The binder covered one flank of an OmpA-like domain-containing protein from Mycolicibacterium diernhoferi: the exposed edge of a β-strand, the helix lying beside it, and the nearby N-terminus.

Target sequence: MIAELVKELKACPQARVSITGHTDDTVADAAGIELSARQAKAVADAFIRQGVSADRVTSSGAGATEPIAGNDTEAGRAQNRRVEITVS

Starting design, a 91-residue minibinder: SPLTFTFPIFPVLGLDERGFKELEREFRRALEMAKELFKESNPSLEEQIKYLVIMAQAELYYEEAKRSGFKEIAERFKKILEEFEKVFESQ

A model of the two together, with the target as the first chain:
């Protein structure tokens, strides 16, 4: 299924996958970093299980430190609860 | 030439039996949508990554349910994961 993603990464051996997890601001600082890191790691492991080389995949948790919307509404908080994946 | 994708995640803190059942329902819905998409079309790269991310979240919650002692819920999540893998393999 994601064989095309693996094919694209193989065709470009310098390409890397970076995964960053994010929470809204209702999660305490340290807990948010840990939670978002675990979420990002789970995604990274899924990429690796699909055949992406582990040395080409990185993951981290940013917690609530990088909001993209306001945290004062549920709609904004829902936008902040996200994972960002960059293939470069 | 970097490609960036952003996907929502479900909240995980404070999950109790009710919360895990709600998540299970969301993952079943997502699984059915994946079955339809992958049967009827050639999913885009973004769509392939979307459902990989959803499966990864389901695996995380499977481990959380198991660690928290919710054995029946964990078994249902495991079945959802097996179904996702079949969808991915059929492509």
């Amino acid at each position: 299924m994601i064989a095309e993603l693996v094919k694209e990464l193989k065709a470009c051996p310098q390409a890397r996958v970076s995964i960053t997890g994010h929470t809204d601001d209702t999660v305490a600082d340290a807990a948010g970093i840990e939670l978002s890191a675990r979420q990002a790691k789970a995604v990274a492991d899924a990429f690796i299980r699909q055949g992406v080389s582990a040395d080409r995949v990185t993951s981290s948790g940013a917690g609530a430190t990088e909001p993209i919307a306001g945290n004062d509404t549920e709609a904004g908080r829902a936008q902040n609860r996200r994972v960002e994946i960059t293939v470069s | 030439s970097p490609l960036t994708f952003t996907f929502p995640i479900f909240p995980v803190l404070g999950l109790d039996e009710r919360g895990f059942k709600e998540l299970e329902r969301e993952f079943r819905r997502a699984l059915e949508m994946a079955k339809e998409l992958f049967k009827e079309s050639n999913p885009s790269l973004e769509e392939q990554i979307k459902y990989l991310v959803i499966m990864a979240q389901a695996e995380l919650y499977y481990e959380e349910a198991k660690r928290s002692g919710f054995k029946e819920i964990a078994e249902r999540f495991k079945k959802i994961l097996e179904e996702f893998e079949k969808v991915f393999e059929s492509q």

The binder's strand paired with target V83, I85 and V87 through backbone hydrogen bonds. Its second helix lay across target A42, V43, A46 and F47, and its third reached target M1. Every structure and outcome here was computed, and none was measured. Each round mutated the working design, the best binder so far, and was compared with it.

## Round 1: V53A/E59W

With V53A/E59W, predicted affinity decreased sharply. In the binder's second helix, V53 had packed against target V43 and V83, whereas alanine only grazed the surface. Tryptophan gave up the salt bridge from E59 to target R49. Either loss could have mattered, and the pair was dropped.

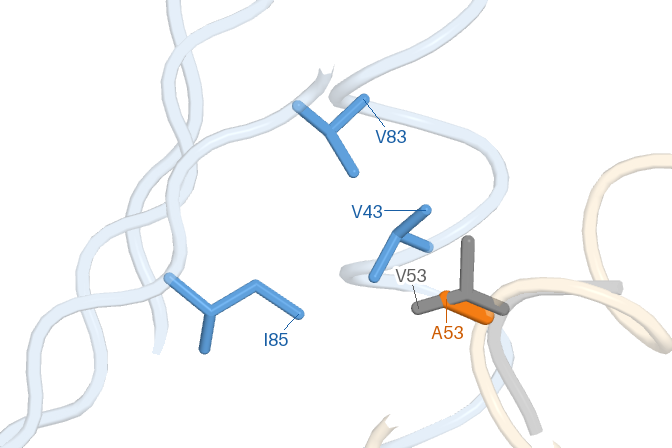
V53A beside target V43, V83 and I85, with the old side chain gray, the new one orange and target residues blue. Each close-up shows one of several predicted models, with close polar atoms joined by dashes; the discussion ignores those that don't recur across predictions.

## Round 2: F5Y/F88L

F5Y/F88L left predicted affinity about level and was not kept. Tyrosine preserved the strand's hydrogen bond to target I85, which uses only backbone atoms. In the third helix, leucine traded the hold of F88 on target M1 for packing against target I2.

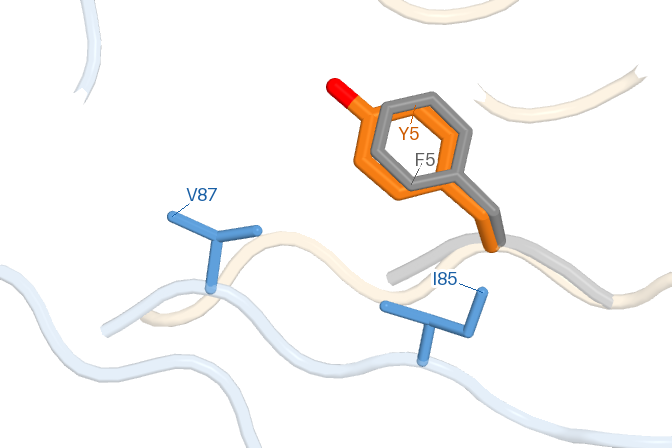
F5Y with target I85 and V87.

## Round 3: V53S/F88Y

The pair V53S/F88Y was predicted to destabilize the complex severely and was discarded. Tyrosine still lay against target M1, though without the backbone hydrogen bond. Small, polar serine hardly reached target V43. Shrinking position 53 had now accompanied two large setbacks, suggesting that this hydrophobic patch needed filling.

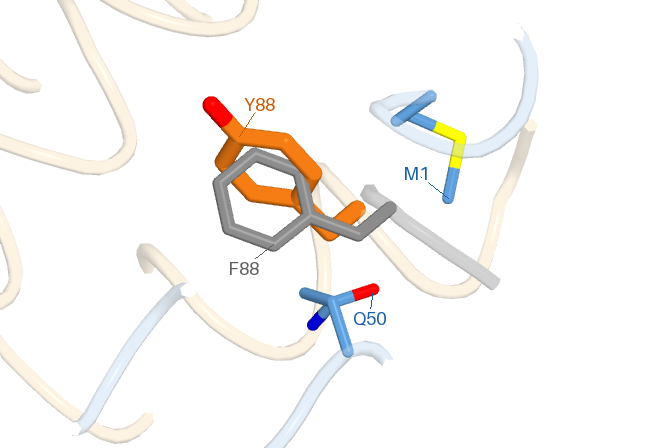
F88Y with target M1 and Q50.

## Round 4: I49Q/L60Y

By the score, I49Q/L60Y was far inferior, so the working design stood. Glutamine lost the packing of I49 against target F47, and tyrosine moved from target Q39 to R38, gaining a hydrogen bond. A polar amide in a greasy spot or a bulky ring farther along the helix could each explain the drop.

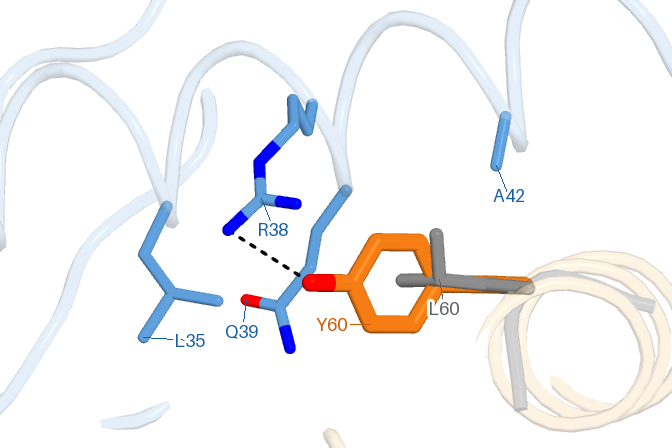
L60Y with target L35, R38, Q39 and A42.

## Round 5: P8G

P8G made no real difference to predicted affinity and was left out. Proline and glycine both just brushed target R81 and R82, so this strand position seemed to contribute little directly.

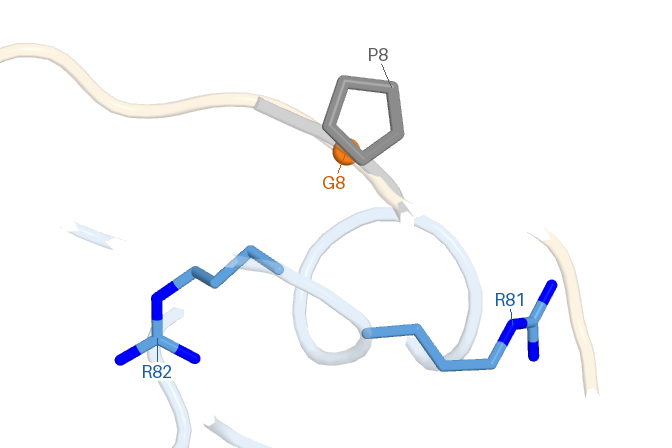
P8G with target R81 and R82.

## Round 6: L3Q/Q48K

Predicted affinity fell with L3Q/Q48K, and neither was retained. Glutamine kept the strand's backbone bond to target V87. Lysine left target M1 to pack on L5 and form a salt bridge with E8 in the target's first helix. That new charge pair was evidently not enough, and binder Q91 also let go of target M1.

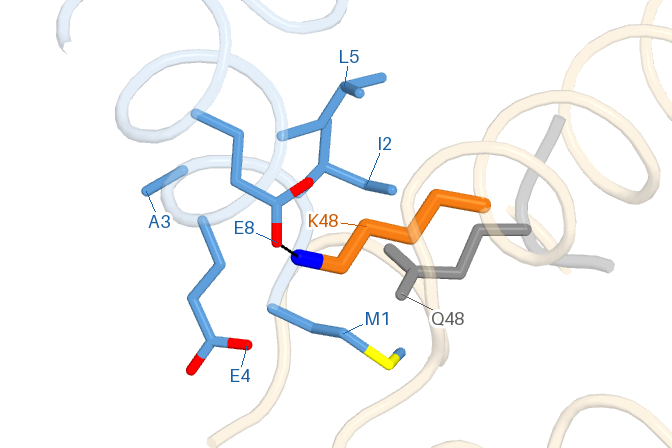
Q48K with target M1, E4, L5 and E8.

## Round 7: Q48R/A56D

Q48R/A56D was predicted to destabilize the complex greatly and was rejected. A56 had fitted against target A42 and V43. Aspartate reached target R49 for a salt bridge but lost V43, while arginine lost target M1. The binder shifted and its strand shed packing, plausibly because a charge suited the snug, nonpolar site at 56 poorly.

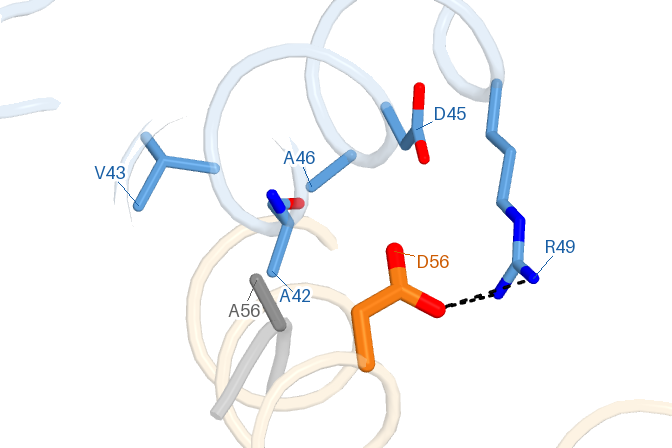
A56D with target A42, V43, D45, A46 and R49.

## Round 8: M55E/E89A

Predicted affinity increased with M55E/E89A, which became the working design. M55 had only skimmed target Q50, and glutamate sat loosely near target A46, R49 and Q50, where the arginine might favor a negative charge. E89 had no stable contact, and alanine merely grazed target M1.

Elsewhere, binder L45 gained packing on target E4, binder Q48 hydrogen-bonded to that residue's backbone, and binder F88 met target Q50, while several contacts with target M1 faded. The gain may have come from this resettling, but neither mutation could be credited alone.

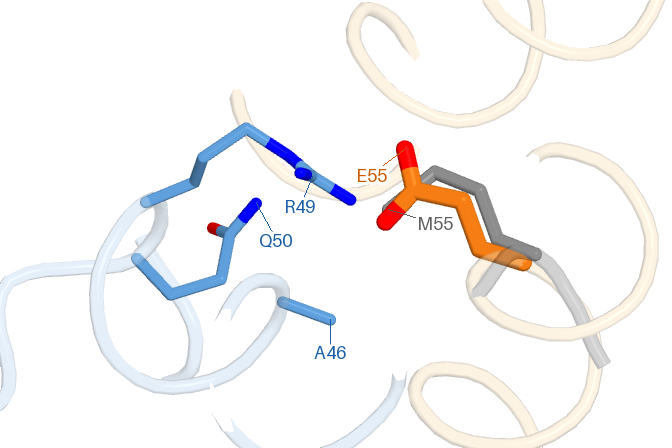
M55E with target A46, R49 and Q50.

## Round 9: F88L

On its own, F88L was inferior by the score and was set aside. Leucine kept target I2 but lost packing on Q50 and the backbone bond to M1. The new contacts with target E4 disappeared too. Round 2 had tolerated this mutation, so its cost may have depended on the surrounding residues.

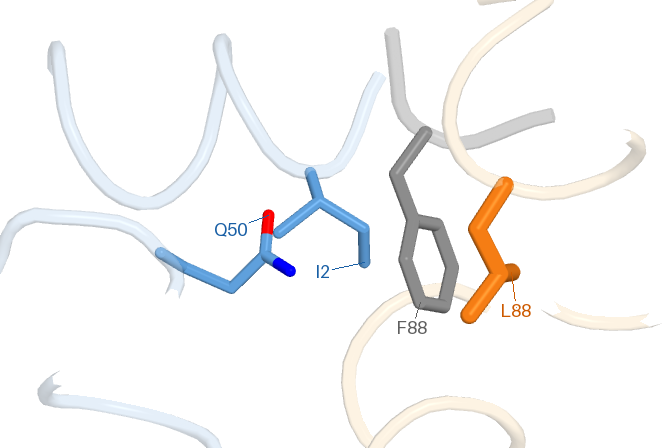
F88L with target I2 and Q50.

## Round 10: V53L/E85Q

V53L/E85Q brought a steep decrease in predicted affinity and went no further. Leucine still packed against target V43 and V83, but binder F7 lost V83, perhaps through crowding. In the third helix, glutamine lost the hydrogen bond from E85 to target Q50. Valine may simply have fitted best at 53, though every replacement came with a second mutation.

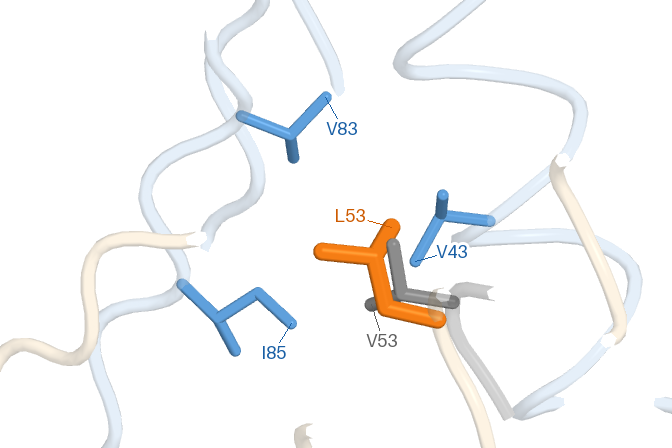
V53L with target V43, V83 and I85.

## Round 11: F7L/L60Y

The score placed F7L/L60Y far below the working design, which stayed. The binder adopted a different pose, with residue 7 bonding to the backbone of target R81 instead of V83, a slip in strand register. Tyrosine left target Q39 and A42 for E34, L35 and R38. Both designs carrying L60Y had fared badly, making it a suspect.

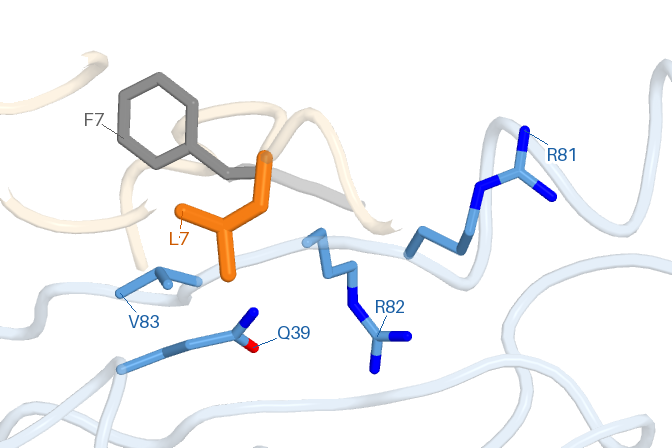
F7L with target Q39, R81, R82 and V83, the old binder laid onto the new pose.

## Round 12: Q48R

Q48R alone was predicted to destabilize the complex and was not adopted. Glutamine had hydrogen-bonded to the backbone of target E4 and L5. Arginine replaced those bonds with salt bridges to target E4 and E8, and binder L45 lost its packing on E4. As in round 6, a neutral amide appeared to suit this site better than a long, flexible cation.

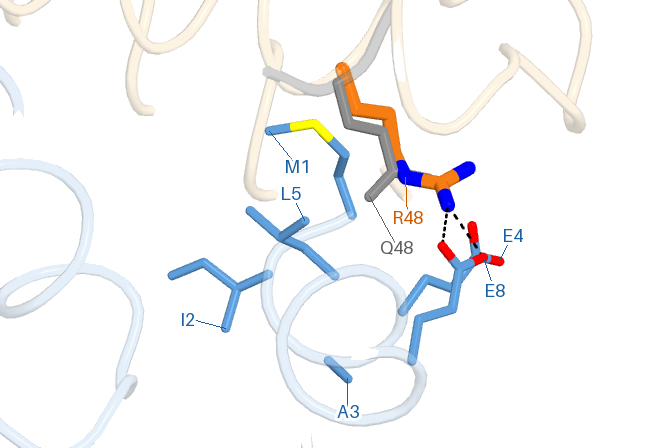
Q48R with target M1, E4, L5 and E8.

## Round 13: F10L/F84L

Predicted affinity held steady with F10L/F84L, and the working design did too. Binder F10, in a loop, had scarcely touched target Q39, and binder F84 had no lasting contact. Neither leucine engaged the target, consistent with both positions being peripheral.

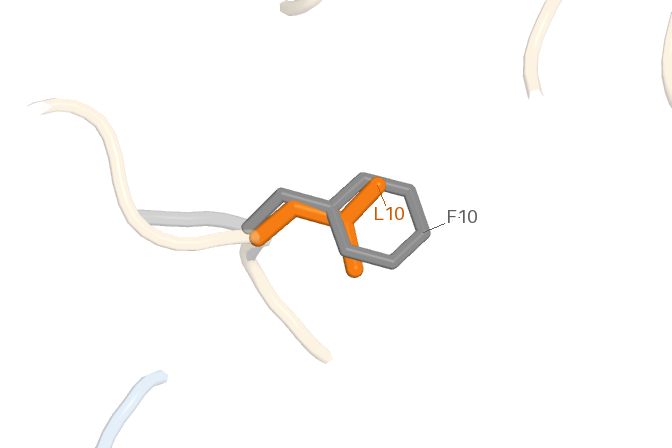
F10L, with no target residue close enough to be drawn.

## Round 14: I9L

I9L was roughly equal by the score and was passed over. Like isoleucine, leucine packed against target Q39, R82 and V83 and kept the backbone bond to R81. This loop site apparently accepted either branching pattern.

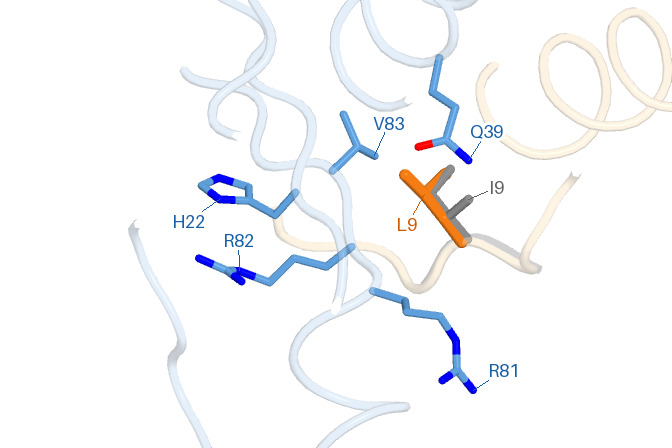
I9L with target Q39, R81, R82 and V83.

## Round 15: F7V

F7V was predicted to stabilize the complex and joined the working design. Valine kept the backbone bond to target V83 but gave up the ring's packing on V83 and I85. Meanwhile, binder I9 gained packing on target R81, F38 on target M1, and Q48 on target A3, as a few other contacts lapsed. The contacts did not clearly explain the gain, though β-branched valine favors strands and may have let the neighbors settle.

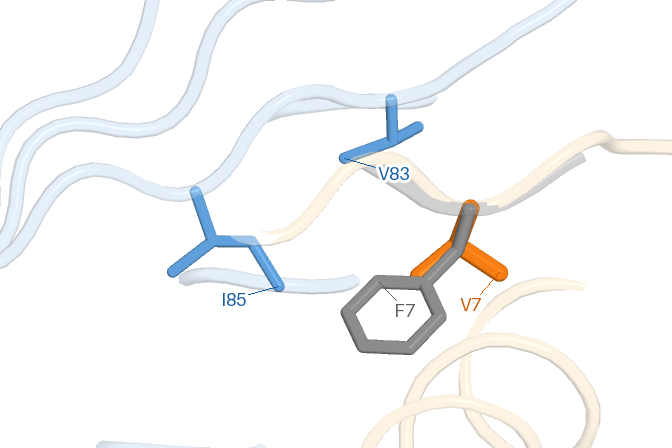
F7V with target V83 and I85.

## Round 16: L3R

With L3R, predicted affinity was essentially unchanged, so leucine stayed. Arginine preserved the backbone bond to target V87 and added a salt bridge to target E8. Exposed charge pairs often gain little, since water competes for both partners.

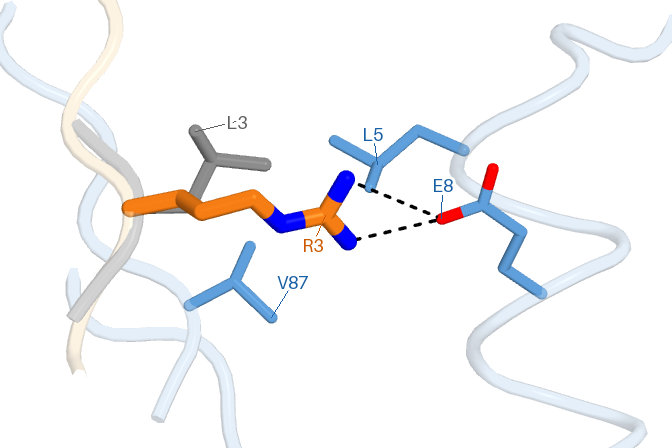
L3R with target L5, E8 and V87.

## Round 17: F5M/I49L

F5M/I49L scored on a par with the working design and was not carried forward. Methionine maintained the backbone bond to target I85 but lost packing on target L5, while leucine moved from target L5 to I85. Keeping both positions hydrophobic seemed sufficient, unlike the polar swap in round 4.

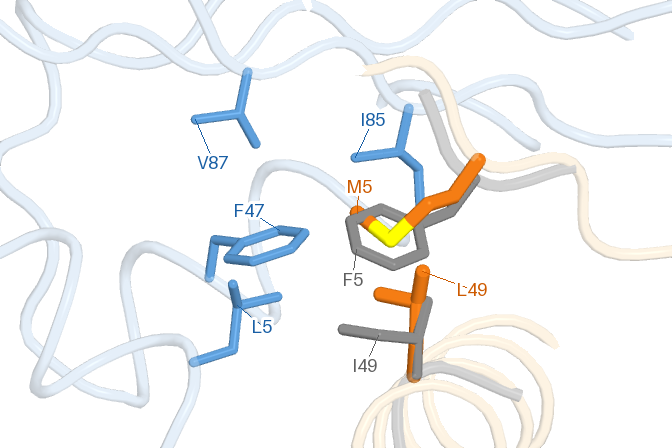
F5M/I49L with target L5, F47, I85 and V87.

## Round 18: F88W

F88W was predicted neither to stabilize nor to destabilize the complex, and phenylalanine remained. Both rings packed against target M1, so the extra bulk apparently added nothing.

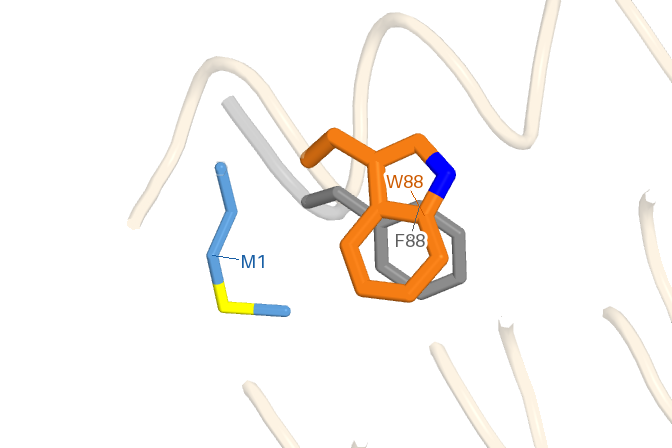
F88W with target M1.

## The resulting design

The best design overall carried F7V/M55E/E89A. It was far superior to the start by the score, and its interface was predicted with confidence.

Final sequence: SPLTFTVPIFPVLGLDERGFKELEREFRRALEMAKELFKESNPSLEEQIKYLVIEAQAELYYEEAKRSGFKEIAERFKKILEEFEKVFASQ

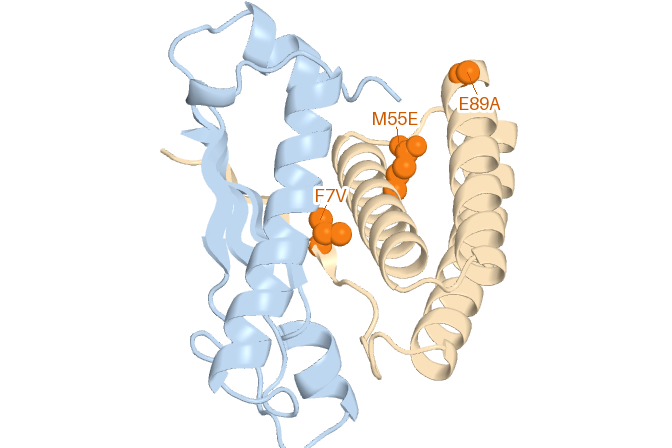
The whole final complex, with the target pale blue, the binder pale orange and side chains that differ from the start as orange spheres.

## What this target wants

The predictions favored a strand held in register, with binder positions 3, 5, 7 and 9 bonding to the backbone of target V87, I85, V83 and R81. Valine was preferred over phenylalanine at 7, either isoleucine or leucine served at 9, and positions 3 and 5 tolerated substitution.

Against the target's helix, they favored a close nonpolar fit: binder V53 and A56 at target V43, L52 at target A46 and F47, and L60 at target Q39, with Q57 and Y61 hydrogen-bonding to that glutamine and E64 pairing with target R38. Near the target's N-terminus, they favored a hydrophobic residue at binder position 49, glutamine at 48 and an aromatic at 88. E55 and A89 were favored as a pair.

The predictions argued against a positive charge at 48 and, less directly because these came in pairs, against resizing 53, a polar residue at 49, aspartate at 56 and tyrosine at 60. Adding a salt bridge never sufficed to raise predicted affinity.